Reshaping a nanobody against a HIT domain-containing protein

The starting design is a 116-residue nanobody that lays its three CDRs and part of its framework against a HIT domain-containing protein from Verrucomicrobiae.

The target, possibly one domain of the full protein: MVFHLGMEFQLHPRLAAGGFELGQVDSCRVLLKNHASFPWILIVPEVADGIEDLHQLDERRYAEVVGLIRRVSLFVADYFRPEKLNVGCIGNMVRQMHIHVVGRNSDDPAWPSTVWAYEGKSAYAPEAIRVAAREALGLE

The starting nanobody: QVQLQESGGGLVQAGGSLRLSCVASGRTSSLITMVWFRQAPGKERKFVAAITPRIIVYAESVKGRFTISRDNAKNTVHLQMNSLKPEDTAVYYCHSRGRNLADAYWGKGTQVTVSS

This is the structural model for those sequences.
């Protein structure tokens, strides 16, 4: 049992509403964005209020989060075999720290632009991706 | 542009075995990860097993009893189902996606019925 003062981490409602929670690992929530045009995973580190950008993490936490970014990137590359990956932290609207890992293909609807503001929607069944990600990344 | 066709379903007694096959045709080079789902009457489709280039994953309810495998030369994925239980009764579907998640492909399904 880890003793952190009064912390019950809350995933920001806009992040929760935009995707499917795949699980958690290394005190990070991992979500699949509900957007069938892009293989798009979010990593949301469970951190204290006021820690919004990666540089605010101490060195050990920073290395841990970056390591998870690499592991998520490997999963996306394996499962989806995209032409490229885009990795970024934006946070202009939702300030809670979250990292995007997005598979990109030259025929995707936002190419060559970034996907951060793309407004398309489509639903899909995430169960296969959820189970594969949980196994590959050790999610709980 | 891709078609998936399942076969190998049937009626079997509890404890028995069946081997399902899913043959892909069309532009199959875009199919990276192959997945089996199943749907019992009146229930939602549930994940069974998946095979990617690097990993194989199973639903907890089938681990140790089911084995997924792939023959890329024949564009075929198999599901070997051993120690079958009545709760494995379902229509089994083969599923895959292209590089783009919007390109989802489903087979028509094959019925598996396990009698007690």
């Amino acid at each position: 049992m880890v003793f952190h003062l009064g912390m019950e981490f809350q995933l920001h409602p806009r992040l929760a509403a935009g995707g499917f929670e795949l699980g958690q690992v290394d005190s990070c929530r991992v979500l699949l964005k509900n957007h069938a045009s892009f293989p798009w995973i979010l990593i949301v580190p469970e951190v204290a209020d006021g820690i919004e950008d990666l540089h605010q993490l101490d060195e050990r936490r920073y290395a841990e989060v970056v390591g998870l970014i690499r592991r998520v990137s490997l999963f996306v590359a394996d499962y989806f075999r995209p032409e490229k990956l885009n990795v970024g932290c934006i946070g202009n609207m939702v300030r809670q720290m979250h990292i995007h890992v997005v598979g990109r293909n030259s025929d995707d609807p936002a190419w060559p632009s970034t996907v951060w503001a793309y407004e398309g929607k489509s639903a899909y069944a995430p169960e296969a991706i959820r189970v594969a990600a949980r196994e590959a990344l050790g999610l709980e | 542009q891709v078609q998936l066709q399942e076969s190998g379903g049937g009626l079997v007694q509890a404890g028995g075995s069946l081997r399902l096959s899913c043959v892909a045709s069309g532009r199959t080079s875009s199919l990276i990860t192959m997945v089996w789902f199943r749907q019992a009457p009146g229930k939602e489709r549930k994940f069974v097993a998946a095979i990617t280039p690097r990993i194989i994953v199973y639903a907890e309810s089938v681990k140790g009893r089911f084995t997924i495998s792939r023959d890329n030369a024949k564009n075929t994925v198999h599901l070997q189902m051993n120690s079958l239980k009545p709760e494995d009764t379902a229509v089994y579907y083969c599923h895959s996606r292209g590089r783009n998640l919007a390109d989802a492909y489903w087979g028509k399904g094959t019925q598996v019925t396990v009698s007690s």

All structures and outcomes here are computed, and none is measured. Numbering is sequential along each chain, with no antibody scheme.

On the target's helices, binder Thr33 and Thr52 meet Tyr79, while binder Phe47 and Val57 flank Val131. CDR3 reaches the target's loops, where its Arg99 pairs with Glu83 and Asp107, and its Leu101 nestles among Phe38, Pro39, Phe80 and Tyr124.

The first variant carries T33E, R99A and L101F, and predicted binding is greatly weakened. No reliable pose emerges. Alanine cannot keep the Arg99 salt bridges, a plausible cost, but the other changes also alter contact residues.

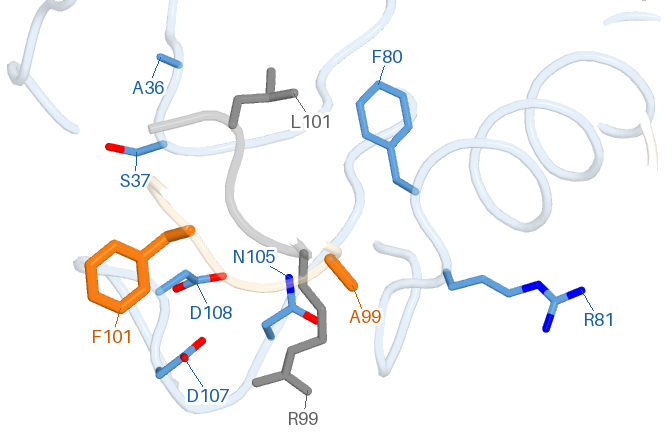
L101F and R99A near target Phe80 and Asp107, with old side chains gray, new ones orange and target residues blue. Throughout, dashed lines are the polar contacts of just the one model drawn; some don't hold up in repeat predictions, and the text doesn't count them.

With T33Y, T52R and V57I applied, binding is expected to fall sharply. The binder cannot be placed with confidence. Both threonines sit against target Tyr79, so their bulky replacements may crowd that helix.

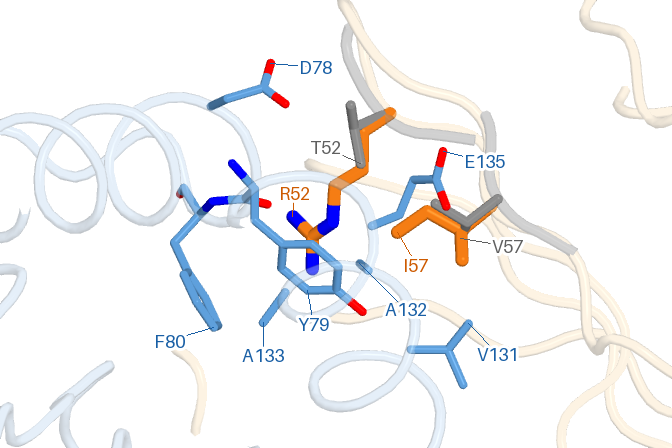
T52R and V57I near target Asp78, Tyr79 and Val131.

The predicted effect of T33E and H95Y on affinity is strongly detrimental. Binder Thr33 hydrogen-bonds to the backbone of target Tyr79, while His95 has no steady partner. Their replacements yield no trustworthy pose, leaving the cause open.

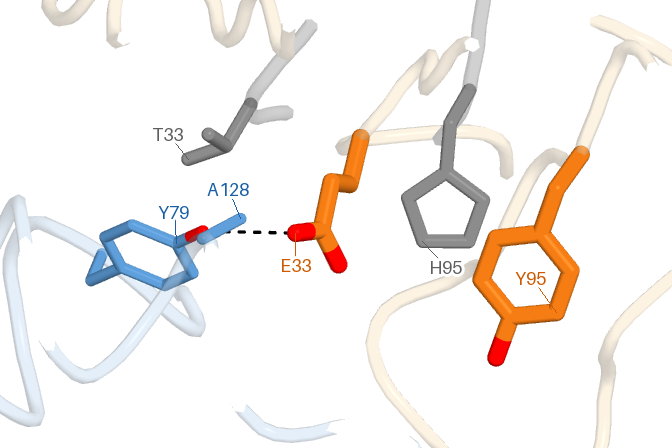
T33E and H95Y near target Tyr79 and Ala128.

On this prediction, T52K, V57Y and Y58I would make binding much weaker. The pose is uncertain, but lysine and tyrosine may be too large where binder Thr52 bonds to target Asp78 and binder Val57 rests on Val131 and Ala132.

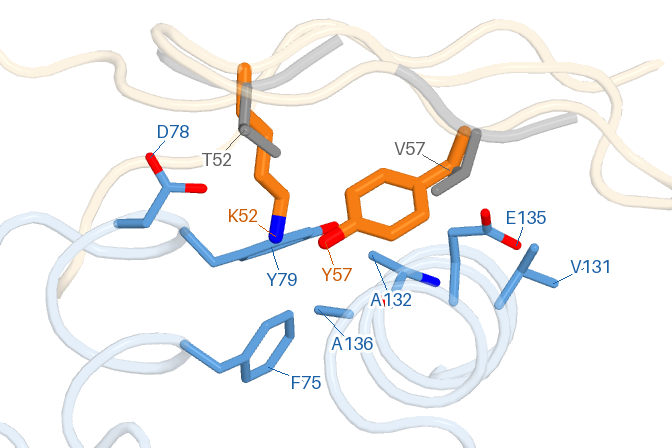
T52K and V57Y near target Asp78, Val131 and Ala132.

The binder bearing T33E, H95Y and R97V is predicted to engage the target far more tightly, and becomes the running best. The pose shifts: Glu33 hydrogen-bonds to target Tyr79, and Tyr95 to the backbone of target Ala125. Target Asp78 loses its bond to binder Thr52 but gains a salt bridge with Arg54.

Only R97V separates this from the earlier T33E and H95Y variant, so it makes the difference in this background. Both arginine and valine merely graze target Tyr124; I infer that removing the long, charged side chain lets the others settle.

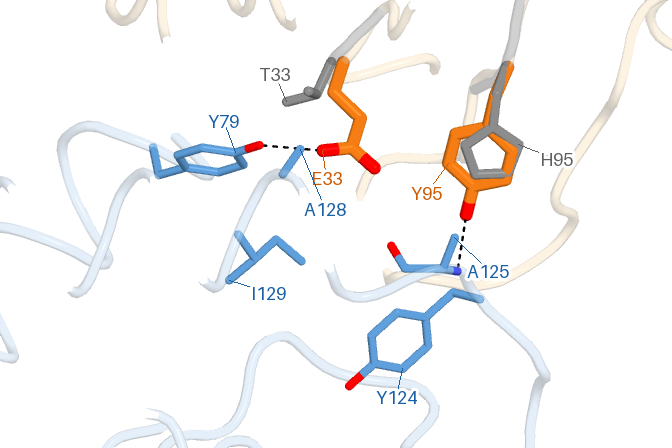
T33E and H95Y near target Tyr79, Tyr124 and Ala125.

The V57F, Y95G and A104L variant is dropped, with far worse predicted binding and no dependable pose. Glycine removes the ring and hydroxyl that Tyr95 offers target Ala125, though added bulk at the other positions could also matter.

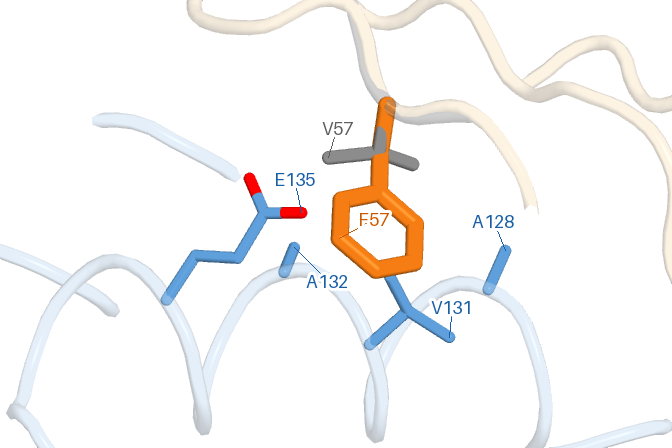
V57F near target Val131, Ala132 and Glu135.

For E33F and I55R, the computed call is much weaker binding than the running best. No clear placement emerges. Phenylalanine cannot reproduce the Glu33 hydrogen bond to target Tyr79, and arginine puts a charge where Ile55 lies against that same tyrosine.

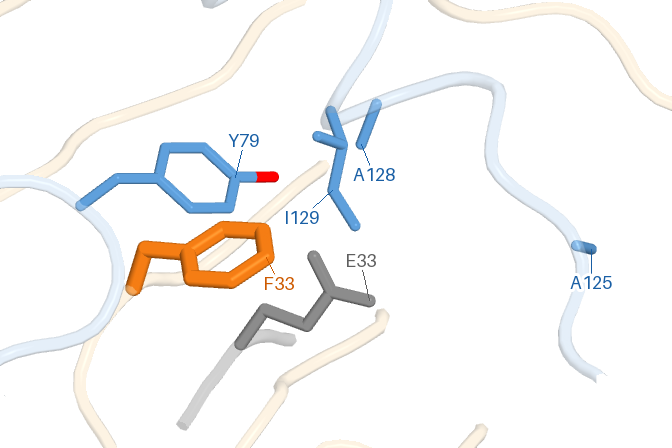
E33F near target Tyr79 and Ala128.

With I55N, V97W and L101V applied, modelled binding is greatly reduced and the pose is unresolved. Valine may underfill the hydrophobic pocket that holds Leu101, while asparagine offers target Tyr79 less nonpolar surface than Ile55.

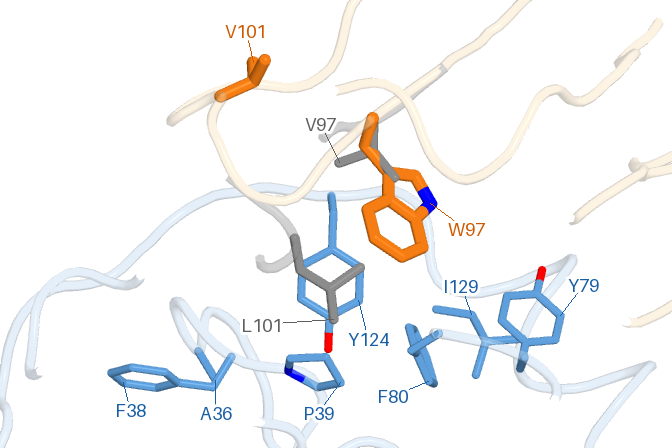
L101V and V97W near target Phe38, Phe80 and Tyr124.

The expected effect of Y95H, V97I and L101F is a large loss of affinity. His95 lacks the hydrogen bond to target Ala125, and Ile97 finds no steady partner. Phe101 still occupies the pocket, but the loop's backbone bonds to target Ser122 and Phe38 disappear, suggesting that filling it is not enough.

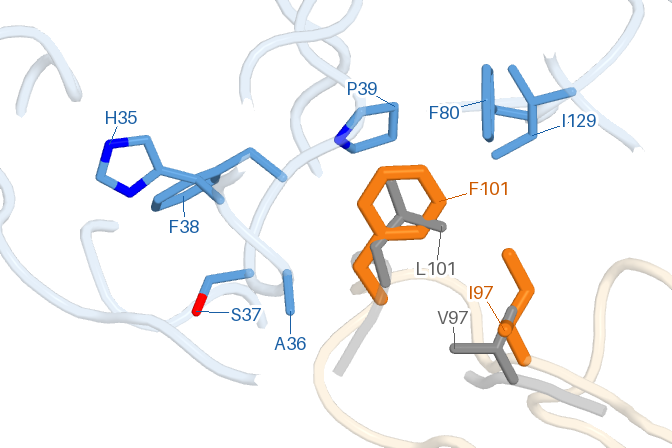
L101F and V97I near target Phe38, Pro39 and Phe80.

As modelled, N100K and A104N would make binding far weaker, with no secure pose. Binder Asn100 hydrogen-bonds to target Asn105 and Asp107. Lysine might seem suited to this acidic loop, but it may be unable to match the short amide's geometry; A104N could also contribute.

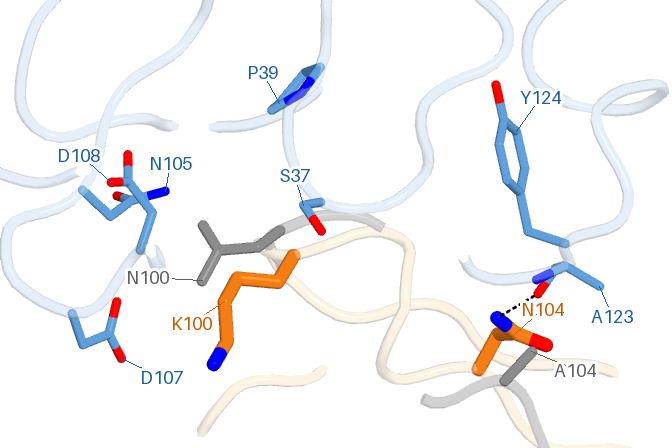
N100K and A104N near target Asn105, Asp107 and Ala123.

The binder bearing R54T and I55Y is predicted to hold the target more tightly, and both changes are carried forward. Arg54 pairs with target Asp78 but sits near the like charge of Arg81. Thr54 instead hydrogen-bonds to both Arg81 and the Asp78 backbone. Tyr55 keeps the isoleucine's contacts and extends to target Phe75, Ala132 and Ala136, spanning two helices. Either relief of repulsion or broader packing could explain the gain. Meanwhile, CDR3 trades its backbone bonds to target Phe38 and Ser122 for one to Ser37.

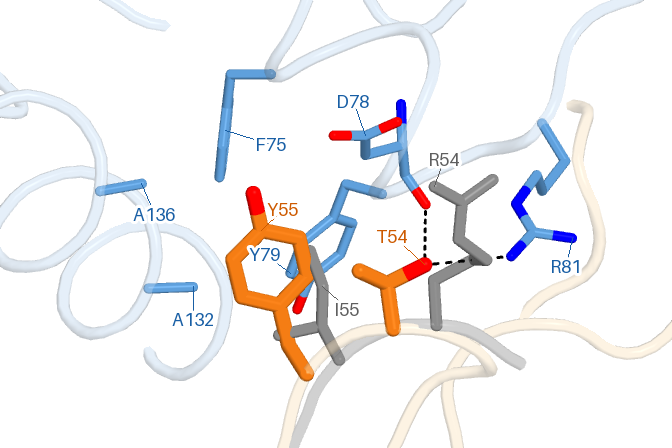
I55Y and R54T near target Phe75, Asp78, Arg81 and Ala136.

The P53D and N100L variant is set aside, as it is predicted to bind far worse. Asp53 gains a salt bridge to target Arg81, but binder Thr54 loses its bond there, and Leu100 gives up the bonds to target Asn105 and Asp107. The new charge pair apparently cannot compensate.

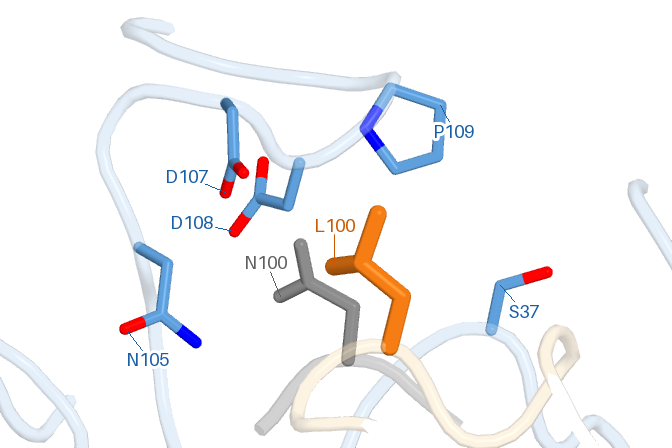
N100L near target Asn105, Asp107 and Asp108.

For Y55D and A102L, computed binding is severely weakened. Asp55 retains none of the tyrosine's contacts, and neighboring Thr54 loses its hydrogen bonds. Leu102 only brushes the target, like the alanine, so I suspect the lost ring and an acid placed near target Asp78.

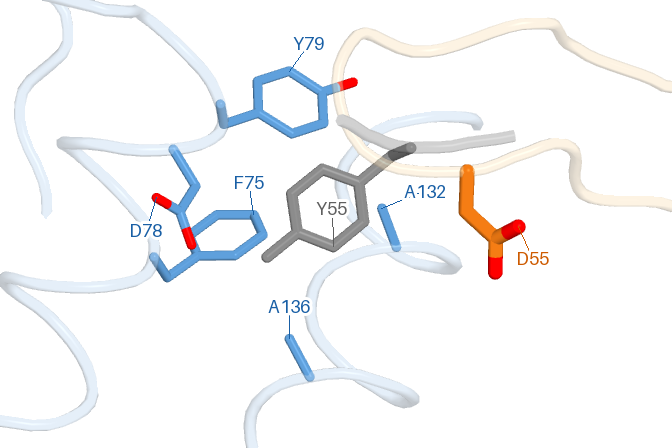
Y55D near target Phe75, Asp78 and Tyr79.

With T54K, Y95V and N100S applied, binding is expected to drop steeply. No convincing pose forms. Each change replaces a hydrogen-bonding residue, and lysine may restore the repulsion with target Arg81.

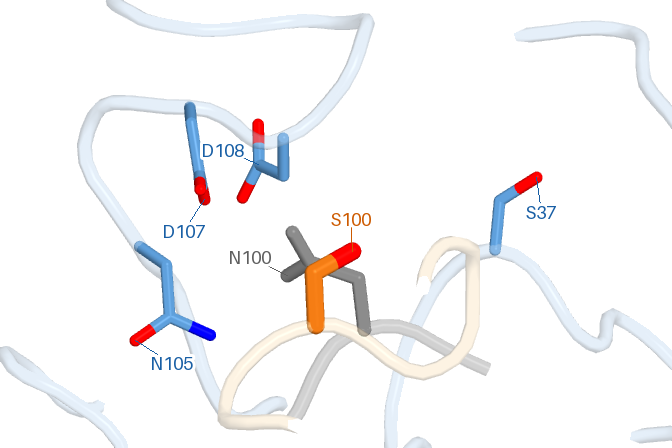
N100S near target Asn105 and Asp107.

The modelled effect of G98L and R99I on affinity is very damaging. Leu98 finds no lasting contact, Ile99 forfeits the salt bridge to target Glu83, and binder Asn100 lets go of target Asn105. This stretch appears to depend on polar contacts.

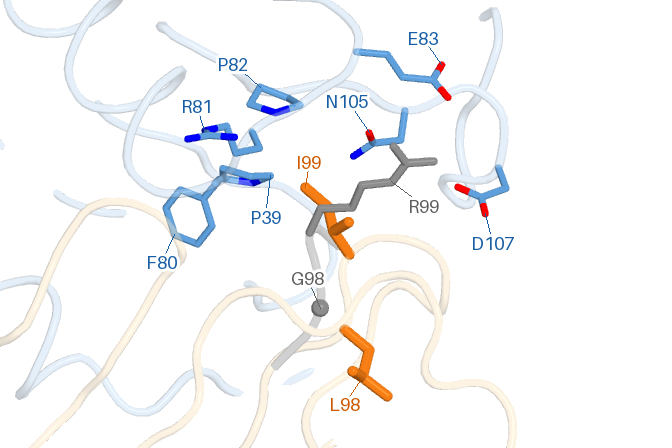
R99I and G98L near target Phe80, Glu83 and Asn105.

On this prediction, E33M, Y55W and A102Y would make binding much weaker. The placement is unreliable. Methionine cannot replace the bonds Glu33 now makes to target Tyr79 and Tyr124, and tryptophan may fit poorly between the helices.

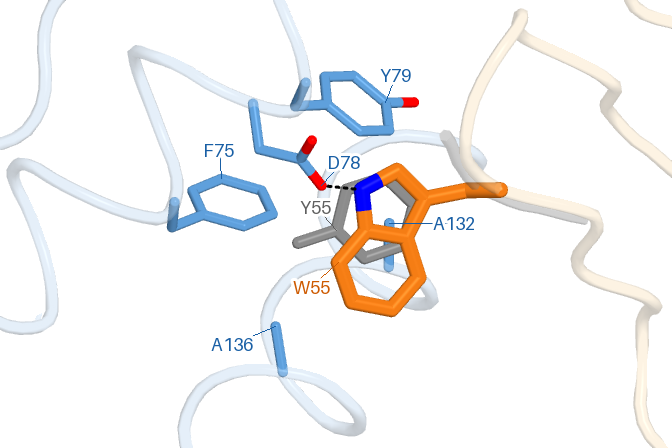
Y55W near target Phe75, Tyr79 and Ala136.

The binder bearing T52K, T54N and R99F is predicted to engage far less tightly, without a settled pose. It discards the charge that pairs with target Glu83 and again puts a long side chain beside target Tyr79; either could be responsible.

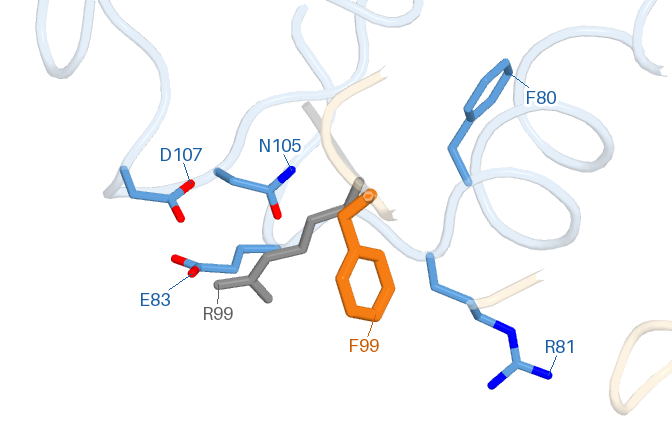
R99F near target Glu83 and Asn105.

The T54R, Y55R and V97R variant is discarded, with much poorer predicted binding. Its pose is undetermined. Arginines replace the residues contacting target Arg81, Phe75 and Tyr124, so repulsion and crowding are reasonable guesses.

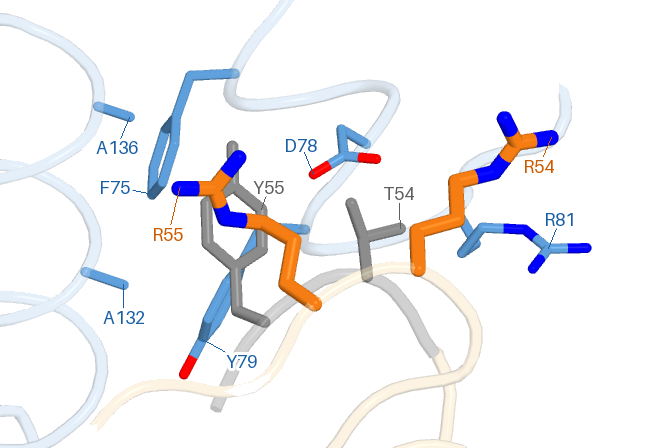
Y55R and T54R near target Phe75, Asp78 and Arg81.

The best design overall carries T33E, R54T, I55Y, H95Y and R97V. Its interface is confidently modelled, and it is predicted to bind far better than the start.

Its sequence: QVQLQESGGGLVQAGGSLRLSCVASGRTSSLIEMVWFRQAPGKERKFVAAITPTYIVYAESVKGRFTISRDNAKNTVHLQMNSLKPEDTAVYYCYSVGRNLADAYWGKGTQVTVSS

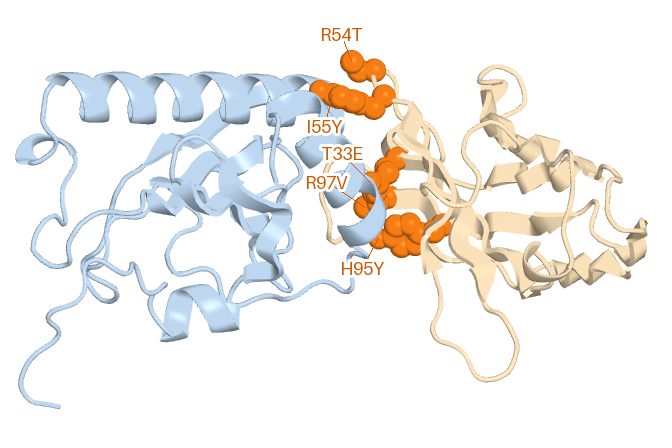
The final complex, with the target pale blue, the binder pale orange and side chains that differ from the start as orange spheres.

Against the target's helices, the predictions favor binder Glu33 bonding to Tyr79 and nearby Tyr124, a small neutral Thr54 beside Asp78 and Arg81, and Tyr55 reaching from Phe75 to Ala136. Binder Tyr95 bonds to target Ala125, but it and Glu33 fare well with a compact valine at 97 and poorly with arginine there. Framework Phe37 and Phe47 cover the surface around target Glu127.

Against the target's loops, they favor keeping binder Arg99 for Glu83, Asn100 for Asn105 and Asp107, and Leu101 for the hydrophobic pocket. They disfavor long cationic side chains at binder positions 52, 54, 55 and 97, an acid at 55, aromatic bulk at 57, and hydrophobic replacements at 99 or 100. Because the changes come in groups, most of these single-position preferences remain inferences.